The binder covers a patch of helices and loops on a bacterial 4-oxalocrotonate tautomerase domain-containing protein, where lysines and arginines lie among a tyrosine, a proline, alanines and a few acidic residues.

The target: MATIFAATSLQLDADKKKELLDELDKSITTMFKTYSLYYTPVPAENVSPDAKDQMTYFVFVPPYMEVERRRQFIKLLTDTTVRVVGYKGPMKVIVIYKYHDDEACGVDGVLRADAKAAAAKKD

The starting design, a 65-residue minibinder: MLKLMYENLSGKTKIQAENSLKDAIYDGLYSKSELRQLEIILEMVKQMSEEDYEKLRAFVERAAG

The predicted pose of the binder on its target:
């Protein structure tokens, strides 16, 4: 599962935001069976000058993915965002990976490493 | 085996199915027996042509859907 925060100071109206989220769903599900995405708007007055008109994707995943899959997903997020929002110029779409080991992730009060160990024993 | 195939192949291209199977193996909550089955399915899908994969997917969708 991928957990994604899409942080931006762009002021997208409701229709454009819905279009972006719908197109991102189509794109992300080609690369991940499941995901969560949190659209994180930041008022334009609350960003540094260099961060205006940017979209930053913080992508939290387990570390097992190959570099080529990461390259493809960076390109996919970028192309989808550019197509829907209409960016031009460099440094408008940023993708940053953060990795979590099974001992650094919990779901519903259970450490992921413990859940995997319990599942493995169900033979 | 058919249930695991359906979950990972239904509605997916060959590359999407390979990614789904890798995610199931490395990030899923499966028994040792199920992990063995998923590994077999992944290896089988990786070795197939696009054409043979599409035939397999169609069969799995009909048999389990």
């Amino acid at each position: 599962m991928a957990t994604i925060f899409a942080a931006t100071s762009l002021q997208l109206d409701a229709d454009k935001k819905k279009e972006l989220l719908d197109e991102l769903d189509k794109s992300i599900t080609t690369m991940f069976k499941t995901y969560s995405l949190y659209y994180t708007p930041v008022p334009a007055e609350n960003v540094s000058p260099d961060a205006k008109d940017q979209m930053t994707y913080f992508v939290f995943v387990p570390p097992y993915m190959e570099v080529e899959r990461r390259r493809q997903f960076i390109k996919l997020l970028t192309d989808t965002t550019v197509r829907v929002v209409g960016y031009k110029g460099p440094m408008k779409v940023i993708v940053i990976y953060k990795y979590h080991d099974d001992e650094a992730c919990g779901v519903d009060g259970v450490l992921r490493a413990d859940a995997k160990a319990a599942a493995a024993k169900k033979d | 085996m058919l249930k695991l195939m359906y979950e990972n192949l239904s509605g997916k291209t060959k590359i999407q199915a390979e990614n789904s199977l890798k995610d199931a193996i490395y990030d899923g909550l499966y028994s040792k027996s199920e992990l063995r089955q998923l590994e077999i399915i992944l290896e089988m899908v990786k070795q197939m042509s696009e054409e043979d994969y599409e035939k397999l997917r169609a069969f799995v969708e009909r048999a389990a859907g």

The binder's second helix lies across this patch, with Asp23, Tyr26 and Asp27 gathered around target Tyr64. In the following loop, Leu29 rests against target Arg112, Ala115 and Lys116, while binder residues 31 to 33 hydrogen-bond to target Asp123. From the first helix, Asn8 reaches target Lys33.

All structures and effects here are computed, and none has been confirmed by experiment. Each mutant is made from and compared with the reference, the best design so far.

## Mutant 1

Y26M/S31I underperforms in silico. In the reference, Tyr26 lies against target Tyr64, and Ser31 hydrogen-bonds to target Asp123. The replacements remove an aromatic ring and a hydroxyl, and either loss could matter, but the mutant cannot be placed reliably, so its contacts are unknown.

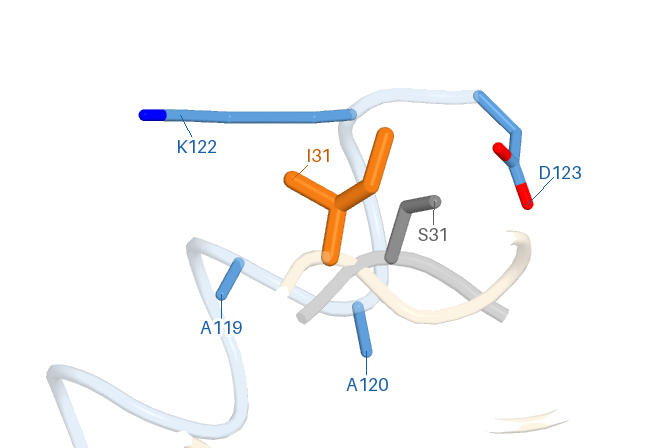
S31I overlaid on the reference pose near target Ala120 and Asp123, with the old side chain gray, the new one orange and target residues blue. Here and below, any dashes link polar atoms that lie close in one sampled model; some don't hold up in repeat predictions, and the text doesn't count them.

## Mutant 2

With N19H/D23R/L29F, predicted affinity falls sharply. Binder Asn19 and Asp23 both meet target Arg69 in the reference, the aspartate through a salt bridge. No dependable pose emerges, but an arginine facing that arginine plausibly turns attraction into repulsion. The two new rings may also contribute.

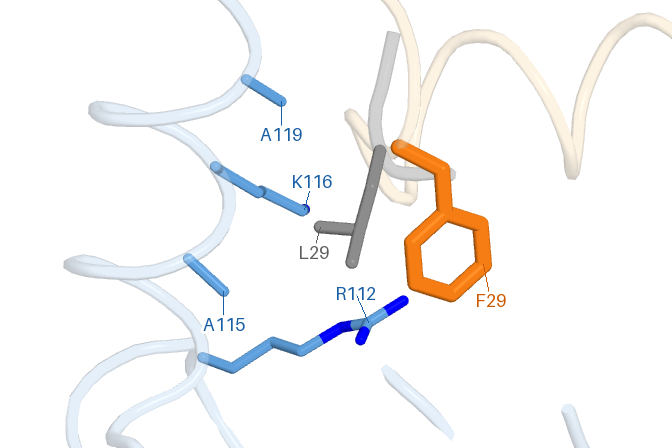
L29F overlaid on the reference pose beside target Arg112, Ala115 and Lys116.

## Mutant 3

Q16L/N19D/Y30W is predicted to be deleterious. It alters the second helix where Gln16 meets target Thr30 and Asn19 meets target Arg69, and enlarges a loop residue that only grazes the target. An acid near Arg69 looks reasonable, and with the mutant's placement uncertain, the contacts leave the loss unexplained.

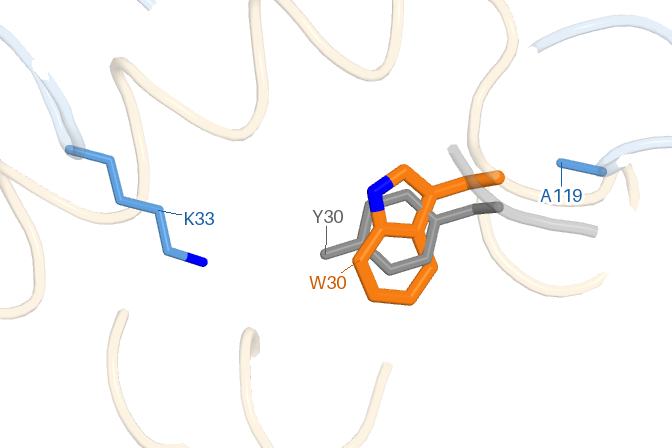
Y30W laid onto the reference pose near target Lys33 and Ala119.

## Mutant 4

The predicted effect of Y26D/D27W/L29A is negative. Binder Asp27 normally tucks against target Pro62 and Tyr64 and hydrogen-bonds to the backbone of target Met1. Tryptophan may not fit there, while the flanking replacements remove nonpolar surface. The new arrangement is unresolved.

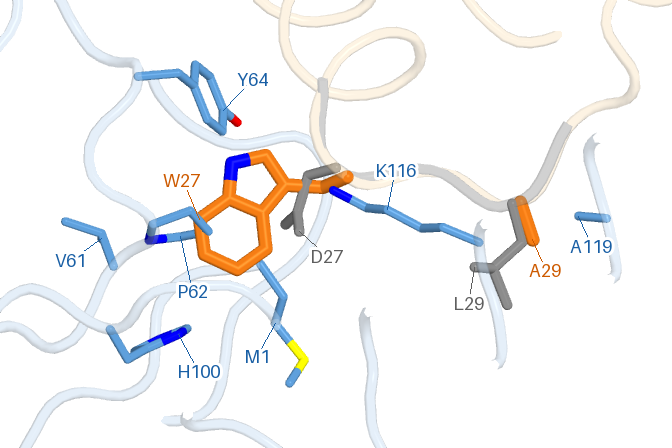
D27W and L29A on the reference pose, among target Met1, Pro62, Tyr64 and Lys116.

## Mutant 5

Y26L/L29F is inferior by the score. Both binder positions stay hydrophobic, but the ring beside target Tyr64 disappears and a new one appears where leucine lay along the target helix bearing Ala115. Shape may therefore matter as well as hydrophobicity, though there is no trustworthy pose to check.

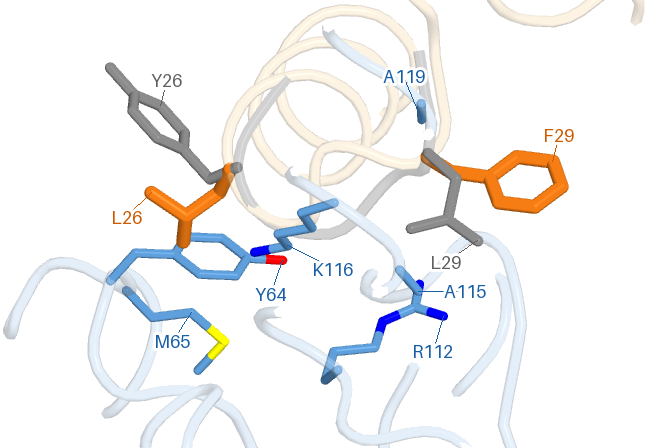
Y26L and L29F superposed on the reference pose near target Tyr64, Arg112 and Lys116.

## Mutant 6

Predicted affinity falls with N8Y/Y30F/S31V. The reference uses Asn8 and Ser31 for hydrogen bonds to target Lys33 and Asp123. Tyrosine has a very different reach from asparagine, and valine lacks a hydroxyl, so both bonds may be lost; the modelled complex is too uncertain to tell.

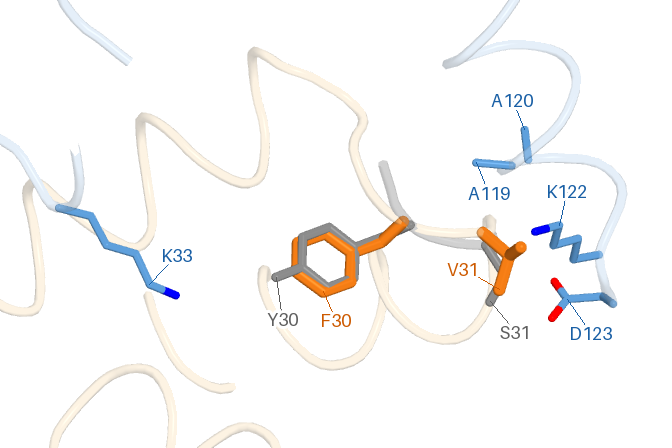
Y30F and S31V overlaid on the reference pose near target Lys33, Ala119 and Asp123.

## Mutant 7

D23M/G28W underperforms the reference in silico. Methionine cannot reproduce the salt bridge from Asp23 to target Arg69, and tryptophan may strain the binder loop where glycine passes close to target Arg112 and Lys116. Without a clear pose, neither can be singled out.

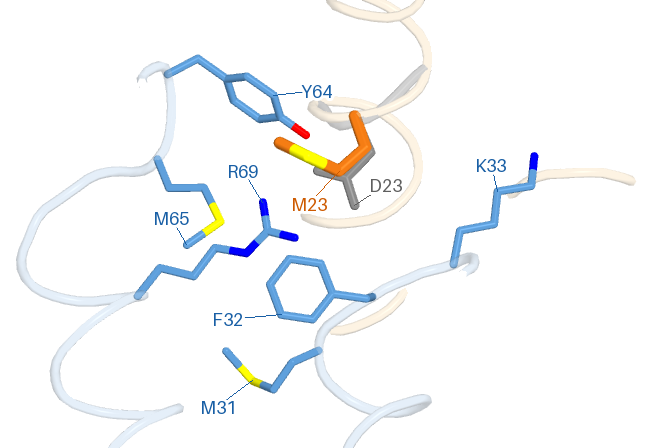
D23M laid onto the reference pose near target Lys33, Tyr64 and Arg69.

## Mutant 8

I15Q/K22Q/Y30V outperforms the starting design in silico and becomes the reference. Binder position 22 trades a salt bridge with target Glu66 for a hydrogen bond to target Arg69, perhaps a better neighbour for a neutral amide than for lysine. Binder Asp27 also gains a salt bridge to target Arg112. The new Gln15 and Val30 make only glancing contact, but the three replacements share the credit.

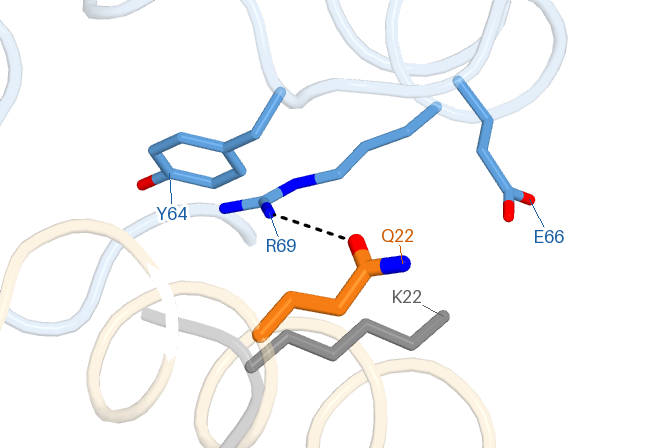
K22Q with target Tyr64, Glu66 and Arg69.

## Mutant 9

For Q22N/D27E, the predicted effect is negative. The shorter Asn22 loses the hydrogen bond to target Arg69. The longer Glu27 gains one to target Tyr64 but gives up the salt bridge to target Arg112, and contacts with target Thr30 and the Lys33 backbone lapse elsewhere. Since both functional groups are retained, side-chain length seems to matter.

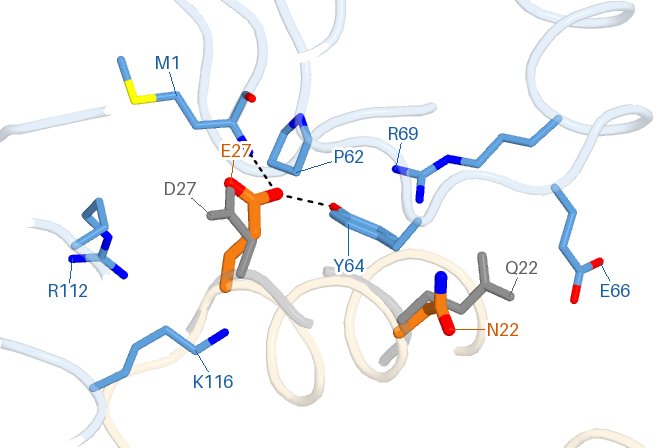
Q22N and D27E among target Met1, Tyr64, Arg69 and Arg112.

## Mutant 10

Y26K/D27Q/S31Q is far inferior by the score. It removes the ring against target Tyr64, neutralizes the partner of target Arg112 and lengthens the side chain facing target Asp123. The binding geometry is undetermined, but a more positive binder probably suits this basic stretch poorly.

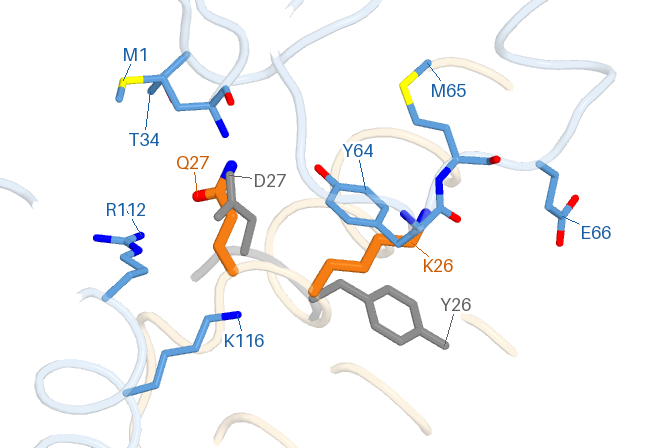
Y26K and D27Q superposed on the reference pose near target Tyr64, Arg112 and Lys116.

## Mutant 11

Predicted affinity falls steeply with N19Q/D23Q. In the reference, Asp23 hydrogen-bonds to target Tyr64 and the Lys33 backbone while pairing with target Arg69. Glutamine is longer and uncharged, so it likely disrupts this network. The mutant has no convincing placement, however, and lengthening binder Asn19 beside the same arginine may also cost something.

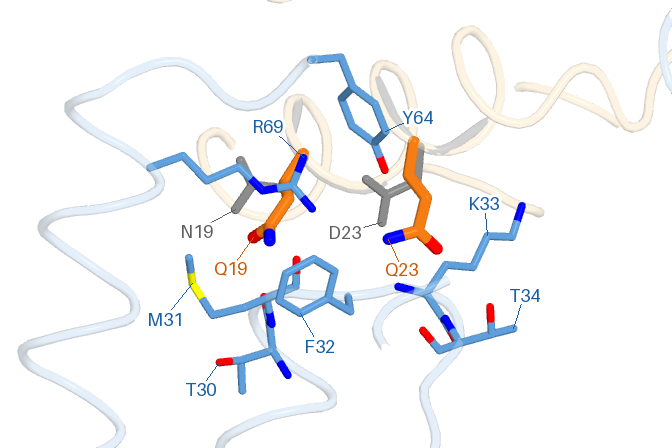
N19Q and D23Q overlaid on the reference pose near target Thr30, Lys33, Tyr64 and Arg69.

## Mutant 12

D23H/Y26F/K32L is predicted to be strongly deleterious. The binder again loses the Asp23 carboxylate, along with the Tyr26 hydroxyl and the lysine resting on target Ala120. The new contacts cannot be read reliably, but a fourth different replacement of Asp23 in a losing mutant points toward the missing acid.

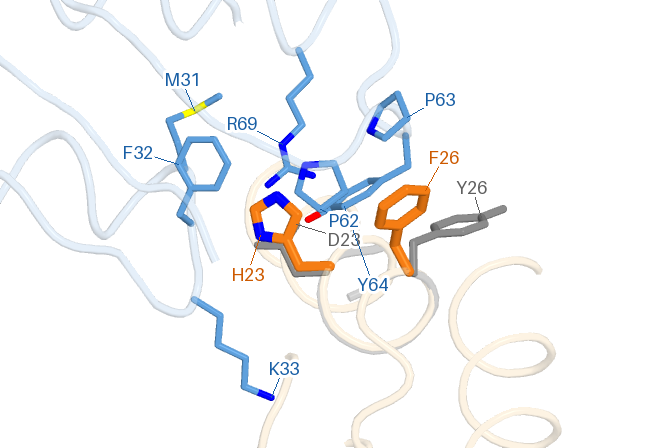
D23H and Y26F laid onto the reference pose near target Pro62, Tyr64 and Arg69.

## Mutant 13

With N8D/L29E, predicted affinity rises sharply, and both replacements pass into the reference. Asn8 only brushes target Lys33 in the outgoing reference, whereas Asp8 forms a salt bridge with it. Glu29 still lies against target Arg112 and Ala115 and adds a salt bridge to that arginine. Binder Gln22 also gains a hydrogen bond to target Glu66. Charge pairing is the likely benefit, though its division between the two sites is unknown.

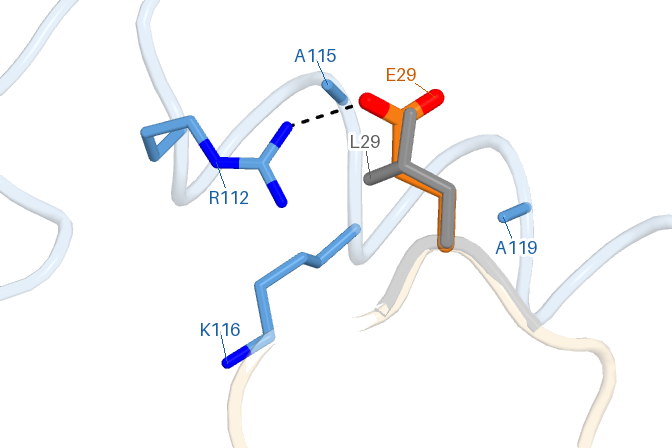
L29E beside target Arg112, Ala115 and Lys116.

## Mutant 14

E7K/E29R underperforms by a wide margin in silico. Binder Glu7 forms a salt bridge with target Lys33 in the reference, but Lys7 finds no lasting partner. Arg29 still touches target Ala115 while putting positive charge beside target Arg112. Losing both salt bridges plausibly explains the drop.

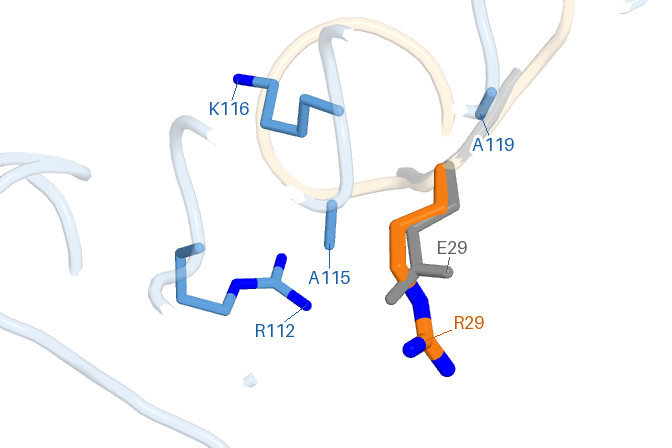
E29R with target Arg112, Ala115, Lys116 and Ala119.

## Mutant 15

Q16S/S20R/E29K is inferior by the score. Ser16 hardly reaches target Thr30, Arg20 presses against the like-charged target Lys33, and Lys29 loses the salt bridge to target Arg112. Once more, basic side chains appear poorly matched to their neighbours.

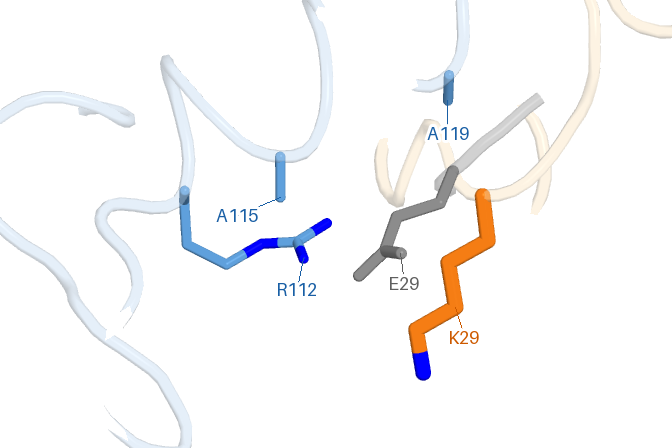
E29K near target Arg112, Ala115 and Ala119.

## Mutant 16

The predicted effect of D8S/E29R/S33E is strongly negative. It removes the acids paired with target Lys33 and Arg112, the probable cause, although the resulting pose is unreliable. Binder Ser33 holds target Asp123 through a backbone hydrogen bond, so the role of its side chain is unclear.

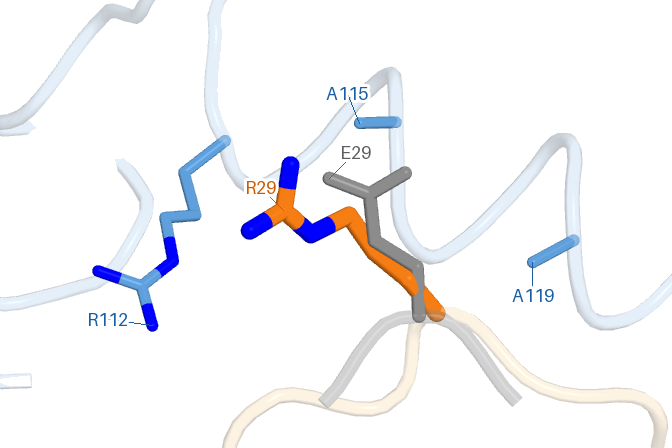
E29R near target Arg112, Ala115 and Ala119.

## Mutant 17

Q16A/A24S/E29I is predicted to be beneficial and is carried forward. Ala16 keeps contact with target Thr30, and the new Ser24 hydrogen-bonds to target Lys33. Ile29 gives up the salt bridge but lies along target Arg112, Ala115 and Lys116, while binder Gln22 loses its bond to target Glu66. The added hydrogen bond and nonpolar contact may outweigh these losses, though no replacement is tested alone.

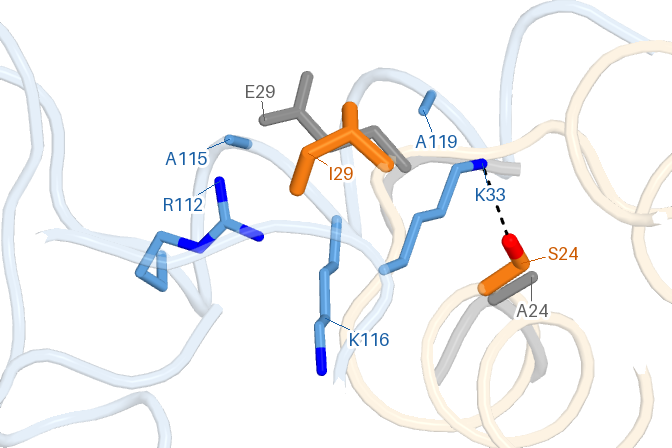
A24S and E29I with target Lys33, Arg112, Ala115 and Lys116.

## The resulting design

Mutant 17 is the best overall, far superior to the start by the score. It carries N8D/I15Q/Q16A/K22Q/A24S/L29I/Y30V.

Its sequence: MLKLMYEDLSGKTKQAAENSLQDSIYDGIVSKSELRQLEIILEMVKQMSEEDYEKLRAFVERAAG

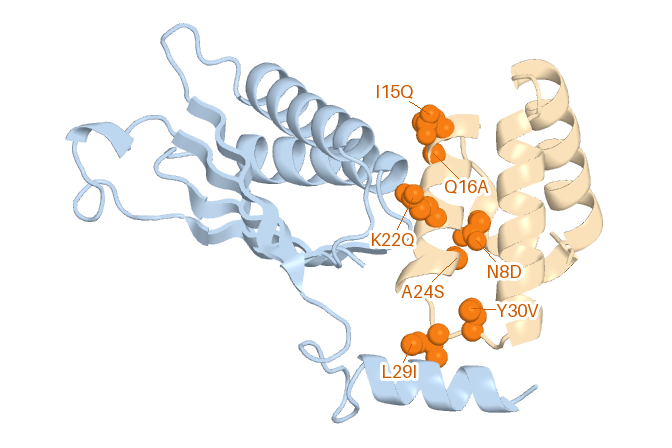
The whole final complex, with the target pale blue, the binder pale orange and side chains that differ from the start as orange spheres.

The predictions favor a binder that meets this target's basic residues with acids and neutral polar groups, although every positional preference is inferred from combined replacements. At the centre, binder Asp23 and Asp27 pair with target Arg69 and Arg112 and, together with Tyr26, surround target Tyr64. Glutamine at binder position 22 also reaches target Arg69. Acids at positions 7 and 8 and serine at 24 engage target Lys33, while binder Ser31 holds target Asp123.

Binder position 29 accepts either glutamate, which pairs with target Arg112, or a branched aliphatic side chain that lies along the target helix, and position 16 can be as small as alanine. The predictions disfavor positive charge at binder positions 7, 20, 23 and 29, bulky aromatics at 27 to 29, and replacing Asp23, Tyr26 or Asp27, even with close chemical relatives.